# Tuning a minibinder against an HSP90-like ATPase domain

How can a small protein grip a surface that mixes exposed backbone, aromatic rings and charges of both signs? The backbone needs hydrogen-bond partners and the rings need nonpolar cover, while any charge shielded from water needs compensation. That is the problem posed by this histidine kinase/HSP90-like ATPase domain-containing protein from Nocardiopsaceae. All structures and binding effects here are model predictions, not experimental findings.

Target: MNESLTVPASAAMVPVVRHGVAALLAGFDRVDDAELIASELVTSAVRASTGAITVGVTDTGTVRIKVTDQRGHRPRRAGDFAVDEDAPDGLGLCSTLADAMGATCFRSGDYTTWAELSPGPALH

Starting 68-residue binder: MKEIKEISFDDYIEIYELKNGMVLFRRLSEDFDEVLAFLAPKEKFEEKKDKFIEEYEGEIEEEEEREQ

The two are predicted to dock like this:
């Protein structure tokens, strides 16, 4: 499965993305974690983007949530979300839920953040 | 925070072991701007590092081809 949606960079879109992610991942045993992660990634993107935000959801046995925002030509540090582990914020807390997270800064000014979730084994 | 730095001839690479059991990988440009970062569990870090670096390199090659 590979689906995407593009929304305005508005806080009002956070619930829309969250519900869309939940619908796309119906039956995923970690759908609640995916919803929280999607909410936090989009909230971060809304605060920084000057254009629309694209949210991608893929499932190939591992679920990946990918949020791309448009921050113009100003370079940003990839992974700023990870440097402050002593004072967790929303992205810091999401890092405890995801199996992996990352970010890429492109020369175009696009900024992509992603998180991966493996299916929940009986370890719950 | 426990910091483990590794500098390679390909790039400027920094690796940190975080308190939450994750390892942070950062790859910096010649201008020391952060171009790639990811977090992965310490136990799986090396496998995920190779996967994510390959994905990043493929994306950059595609971007450069479009900009010619």
């Amino acid at each position: 499965m590979n689906e995407s949606l593009t929304v305005p960079a508005s806080a009002a879109m956070v619930p829309v993305v969250r519900h869309g992610v939940a619908a796309l991942l119906a039956g995923f045993d970690r759908v609640d974690d995916a919803e929280l992660i999607a909410s936090e990634l989009v909230t971060s993107a809304v605060r920084a983007s000057t254009g629309a935000i694209t949210v991608g959801v893929t499932d190939t046995g591992t679920v990946r949530i990918k949020v791309t925002d448009q921050r113009g030509h100003r370079p940003r540090r990839a992974g700023d979300f990870a440097v402050d582990e002593d004072a967790p914020d929303g992205l810091g807390l999401c890092s405890t839920l995801a199996d992996a997270m990352g970010a890429t800064c492109f020369r175009s000014g696009d900024y992509t953040t992603w998180a991966e979730l493996s299916p929940g084994p009986a370890l719950h | 925070m426990k910091e483990i730095k590794e500098i390679s001839f390909d790039d400027y690479i920094e690796i940190y072991e975080l308190k939450n059991g994750m390892v942070l990988f950062r790859r910096l440009s010649e201008d020391f701007d952060e171009v790639l970062a990811f977090l992965a569990p310490k136990e799986k870090f090396e496998e995920k590092k190779d996967k994510f670096i390959e994905e990043y390199e493929g994306e950059i090659e595609e971007e450069e081809e479009r900009e010619q």

The binder's third strand pairs with target M101, A103 and C105, and its helix lies over target F106 and W114. Each mutant is made from, and compared with, the best design so far, called the incumbent.

## E55L

Binder helix residue E55 forms a salt bridge with target R64. Where does E55L stand relative to the incumbent in binding?

Prediction: Far behind. No reliable complex emerges. Leucine cannot pair with arginine's charge, which may contribute, but no contacts are available to confirm it.

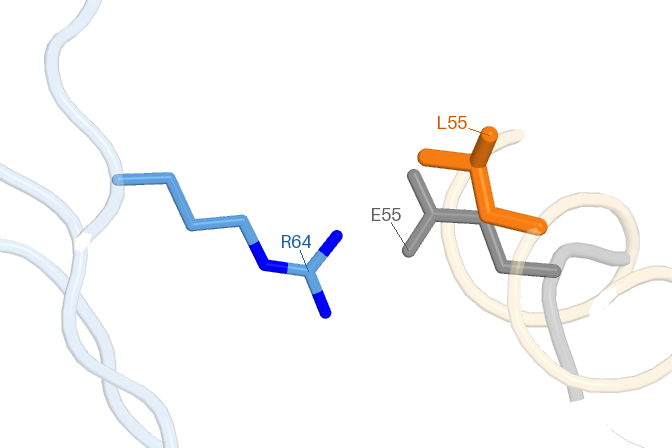
E55L beside target R64, with the old side chain gray, the new one orange and target residues blue. Throughout, dashed lines are the polar contacts of just the one model drawn; some don't hold up in repeat predictions, and the text doesn't count them.

## E59I

Binder E59, also in the helix, pairs with target K66 and rests against F106. Does E59I make the binder less effective?

Prediction: No, about equally effective, so it is not kept. Isoleucine gives up the salt bridge but still meets F106, suggesting that this charge pair is dispensable here.

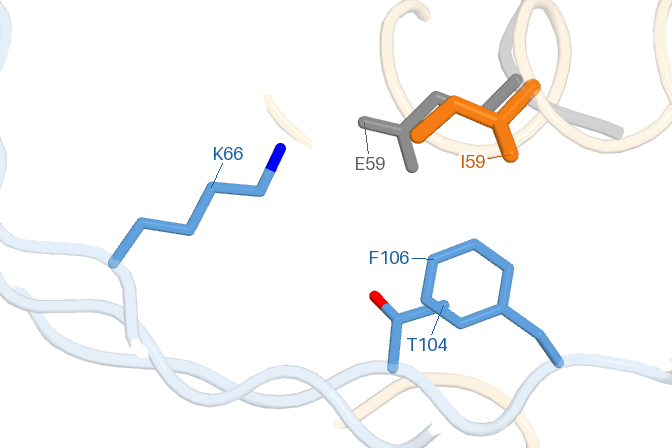
E59I with target K66, T104 and F106.

## E55M

Methionine replaces the binder glutamate that pairs with target R64. Can E55M be regarded as beneficial for binding?

Prediction: No, it is inconsequential, and E55 stays. Methionine lies against R64. Losing the charge therefore cannot alone explain E55L; a flexible, unbranched chain may fit where leucine does not.

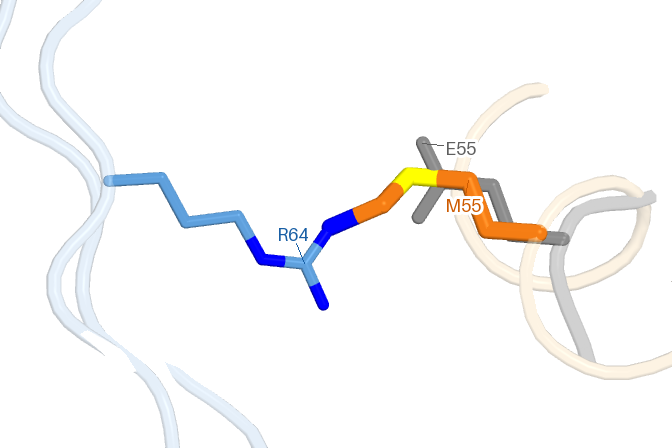
E55M beside target R64.

## A40R

Binder A40, in the third strand, only grazes target D99. Does A40R disrupt association?

Prediction: Yes, severely, leaving no trustworthy pose. Despite the acidic target residue nearby, arginine may be too large for this position.

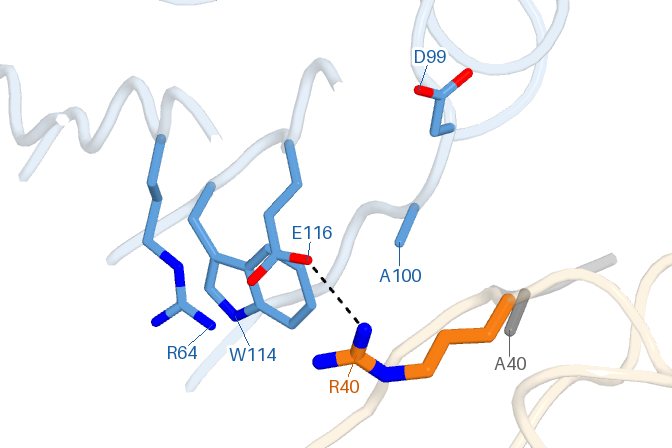
A40R with target R64, D99, A100, W114 and E116.

## V35W/F38L/E63R

In the binder's third strand, V35 pairs with the backbone of target C105 and F38 touches W114. Helix residue E63 contacts target F106 and the S108 backbone. After V35W/F38L/E63R, does binding go down?

Prediction: No, it goes up, and this mutant becomes the incumbent. W35 keeps the strand pairing, hydrogen-bonds to the target R76 backbone and nestles among R76, A78, A103, C105 and Y111. L38 still meets target W114, while R63 retains F106 and gains a salt bridge to D110. Binder D33 and E34 also pair with target R107. This comparison cannot credit any single substitution.

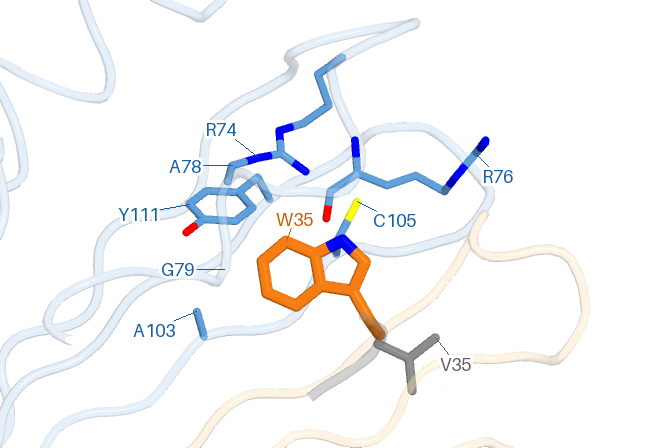
V35W with target R76, A78, A103, C105 and Y111.

## A37F

Binder strand residue A37 touches target F81 and pairs with the A103 backbone. Would A37F give a stronger or weaker binder?

Prediction: Neither, so alanine stays. The ring reaches target P88, L91 and G102 and the pairing survives, but binder W35 loses target A78. The extra contact brings no evident gain.

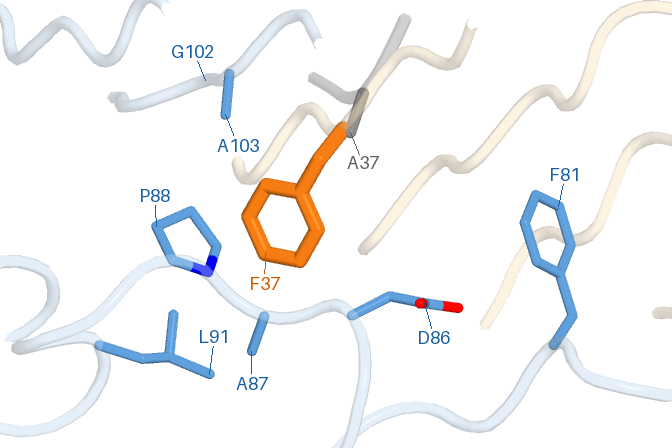
A37F with target F81, P88, L91, G102 and A103.

## E59L

Binder E59 still contacts target K66 and F106. Where does E59L stand against the incumbent?

Prediction: Behind it. Like isoleucine, leucine keeps F106 and loses the salt bridge, so those contacts do not explain the difference. Side-chain shape or the changed binder background may matter.

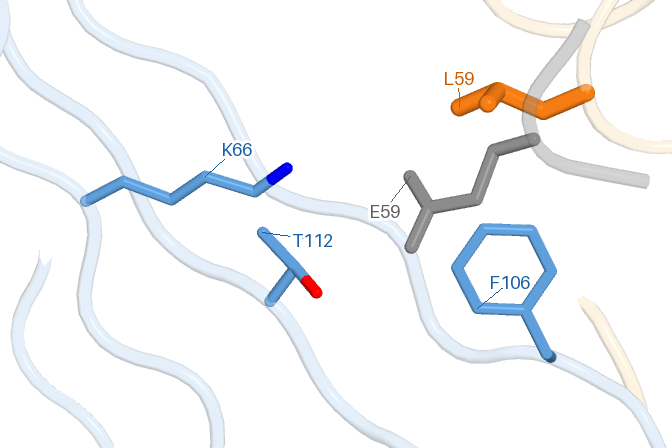
E59L with target K66, F106 and T112.

## L18Y/W35L/E55F

Binder L18, in the first strand, brushes target E85; W35 sits between target R76 and Y111; and E55 pairs with target R64. Does L18Y/W35L/E55F make the binder less effective?

Prediction: Yes, far less, with no credible complex. Phenylalanine at 55 may share leucine's difficulty there, but the three effects cannot be separated.

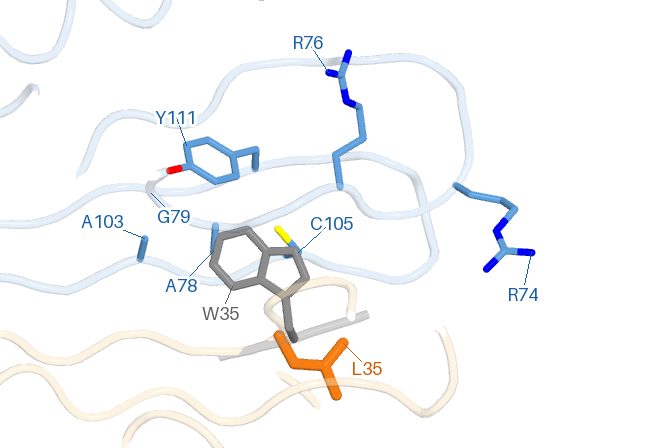
W35L with target R76, A78, A103, C105 and Y111.

## F32Y

Binder loop residue F32 has no lasting target contact. Is F32Y beneficial for binding?

Prediction: No, it is inconsequential and is set aside. Tyrosine finds no steady partner either, so its hydroxyl apparently adds nothing. Binder W35 loses its hydrogen bond to target R76 without evident cost.

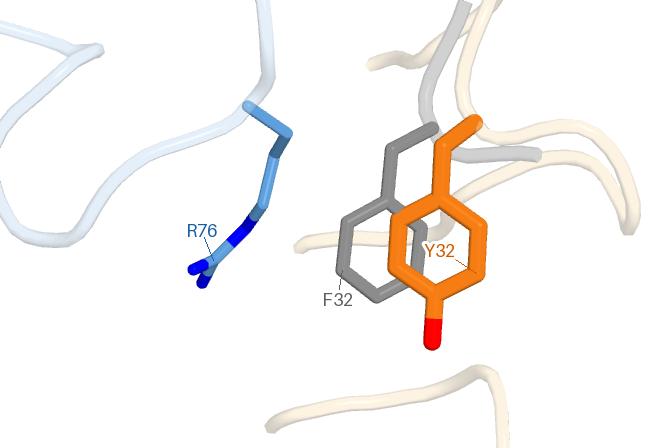
F32Y near target R76.

## W35T

Binder W35 contacts target R76, A78, A103, C105 and Y111. Does W35T disrupt association?

Prediction: No, association is essentially unaffected, though W35 stays. Threonine keeps only the backbone pairing with C105, while binder L39 picks up target S95. The large ring seems optional, perhaps because threonine suits a strand and preserves the pairing.

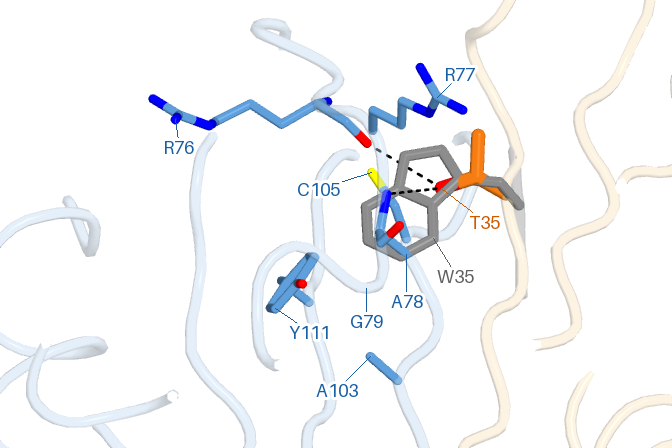
W35T with target R76, A78, A103, C105 and Y111.

## R63H

Binder helix residue R63 lies against target F106 and forms a salt bridge with D110. After R63H, does binding go down?

Prediction: Yes, so arginine stays. Histidine keeps F106 but loses D110, probably because it is shorter and mostly uncharged. Binder W35 also loses target R76. This suggests that R63 contributes to the earlier triple mutant's gain.

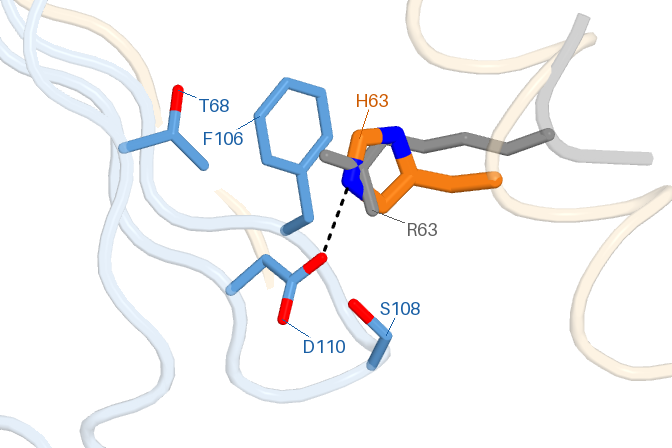
R63H with target T68, F106, S108 and D110.

## F32L/E55L/I60V

Binder F32 has no steady partner, E55 pairs with target R64, and helix residue I60 presses on target F106. Would F32L/E55L/I60V give a stronger or weaker binder?

Prediction: Weaker. L32 remains out of contact, L55 hardly reaches R64, and V60 only skims F106. Binder D33 also loses target R107. Both helix substitutions plausibly loosen the fit, though neither is isolated here.

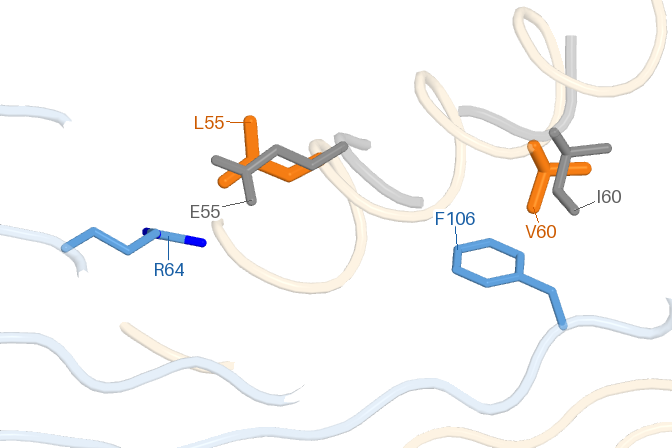
I60V and E55L with target F106 and R64.

## F52E

Binder helix residue F52 rests on target W114. Where does F52E stand relative to the incumbent?

Prediction: Ahead, making it the new incumbent. Glutamate keeps contact with W114 and adds a salt bridge to target R64, which apparently outweighs the like charge of nearby target E116. Binder R63 also gains a hydrogen bond to target S108.

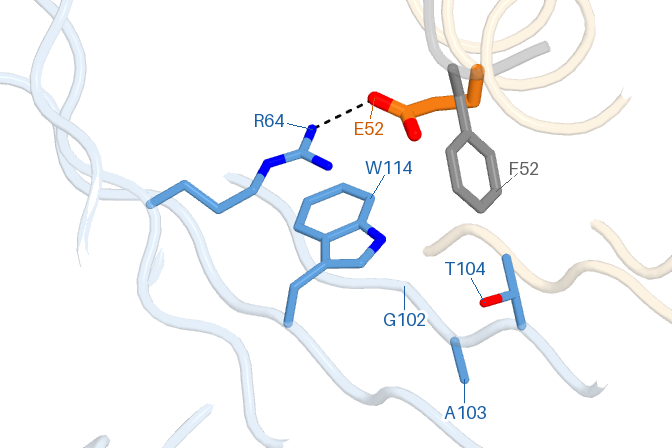
F52E with target R64, T104 and W114.

## L38I

Binder strand residue L38 touches target W114. Does L38I make the binder less effective?

Prediction: No, about equally effective, and leucine stays. Isoleucine leaves W114 and only brushes target M101 and G102. Binder K48 now meets W114, which may compensate.

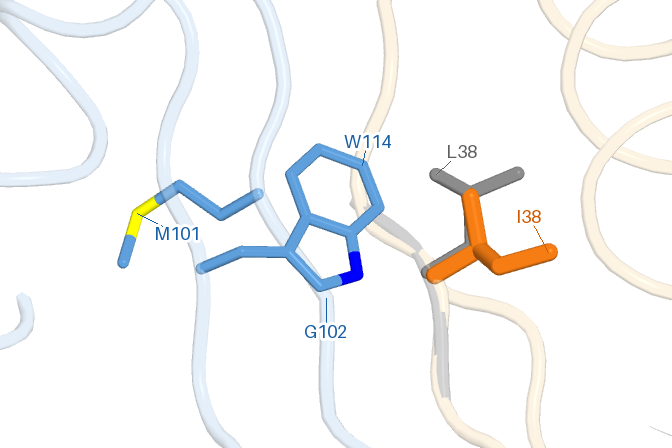
L38I with target M101, G102 and W114.

## E34L

Binder loop residue E34 contacts target F106 and holds R107 through both a salt bridge and a hydrogen bond to its backbone. Can E34L be regarded as beneficial?

Prediction: No, it is detrimental. The pose shifts, leaving leucine in glancing contact with target P75, R76, A103, C105 and Y111. Binder D31 also loses its salt bridge to R107, suggesting that the acidic loop helps position the binder.

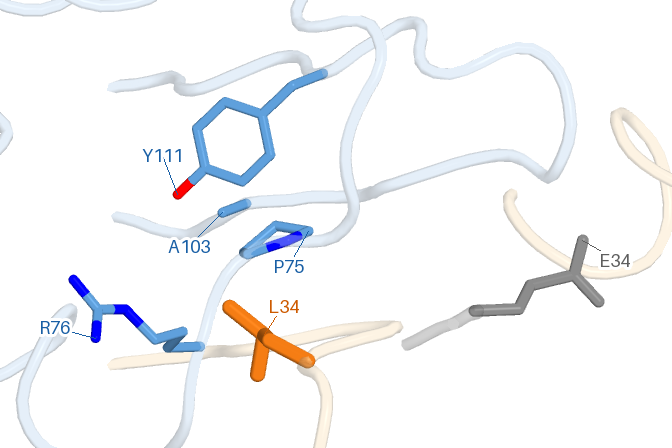
E34L with target P75, R76, A103 and Y111, the old binder laid onto the new pose.

## A40P

Binder strand residue A40 now grazes target A100. Does A40P disrupt association?

Prediction: Yes, severely; no dependable pose remains. Proline lacks a backbone NH and may distort the strand beside binder L39, which pairs with target M101. Together with A40R, this suggests a position intolerant of bulk or distortion.

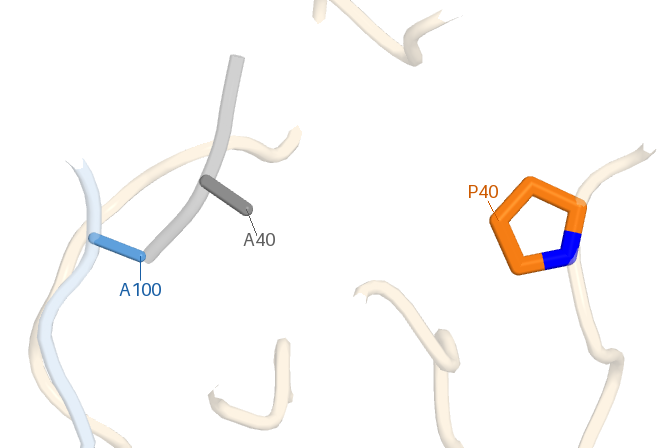
A40P near target A100, the mutant laid onto the earlier design's pose.

## L24F

Binder L24, in the second strand, touches target F81. After L24F, does binding go down?

Prediction: No, it goes up, and the substitution is kept. Phenylalanine spans target R77, A78 and F81, while binder R26 and L28 move onto target P75 and R26 hydrogen-bonds to the R76 backbone. The broader ring probably seats this stretch of the target better.

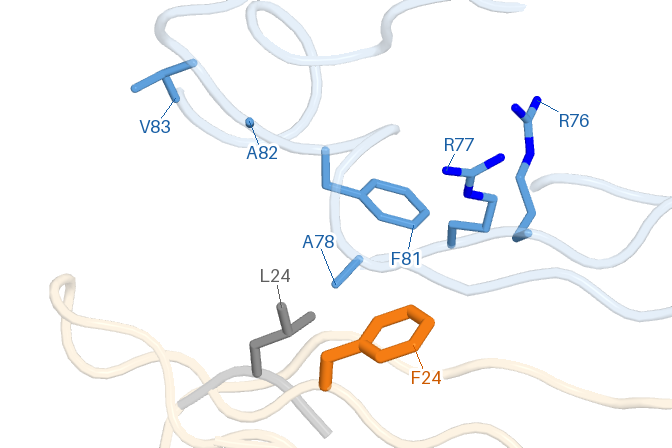
L24F with target R76, R77, A78 and F81.

## What does this target want from a binder?

The best design carries L24F/V35W/F38L/F52E/E63R. It is predicted to bind far better than the start, with a confidently modelled interface.

Final binder: MKEIKEISFDDYIEIYELKNGMVFFRRLSEDFDEWLALLAPKEKFEEKKDKEIEEYEGEIEEREEREQ

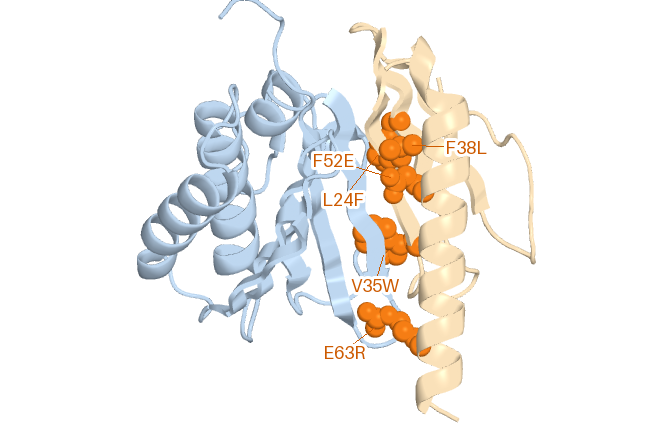
The final complex, target pale blue and binder pale orange, with side chains that differ from the start as orange spheres.

The predictions favor an intact strand pairing binder positions 35, 37 and 39 with target C105, A103 and M101. Side chains there have some latitude: tryptophan or threonine at 35, and alanine or phenylalanine at 37. Nonpolar cover surrounds this core, with binder F24 on target R77, A78 and F81, and binder Y56 and I60 on target F106.

They also favor complementary charges at the edges: an acidic binder loop, notably E34, for target R107; glutamate at 52 for target R64; and arginine at 63 for target D110.

The models argue against arginine or proline at binder position 40, histidine at 63, and leucine at 34, 55 or 59, although methionine at 55 and isoleucine at 59 are tolerated in the starting design. Added nonpolar contact alone does not reliably improve predicted binding.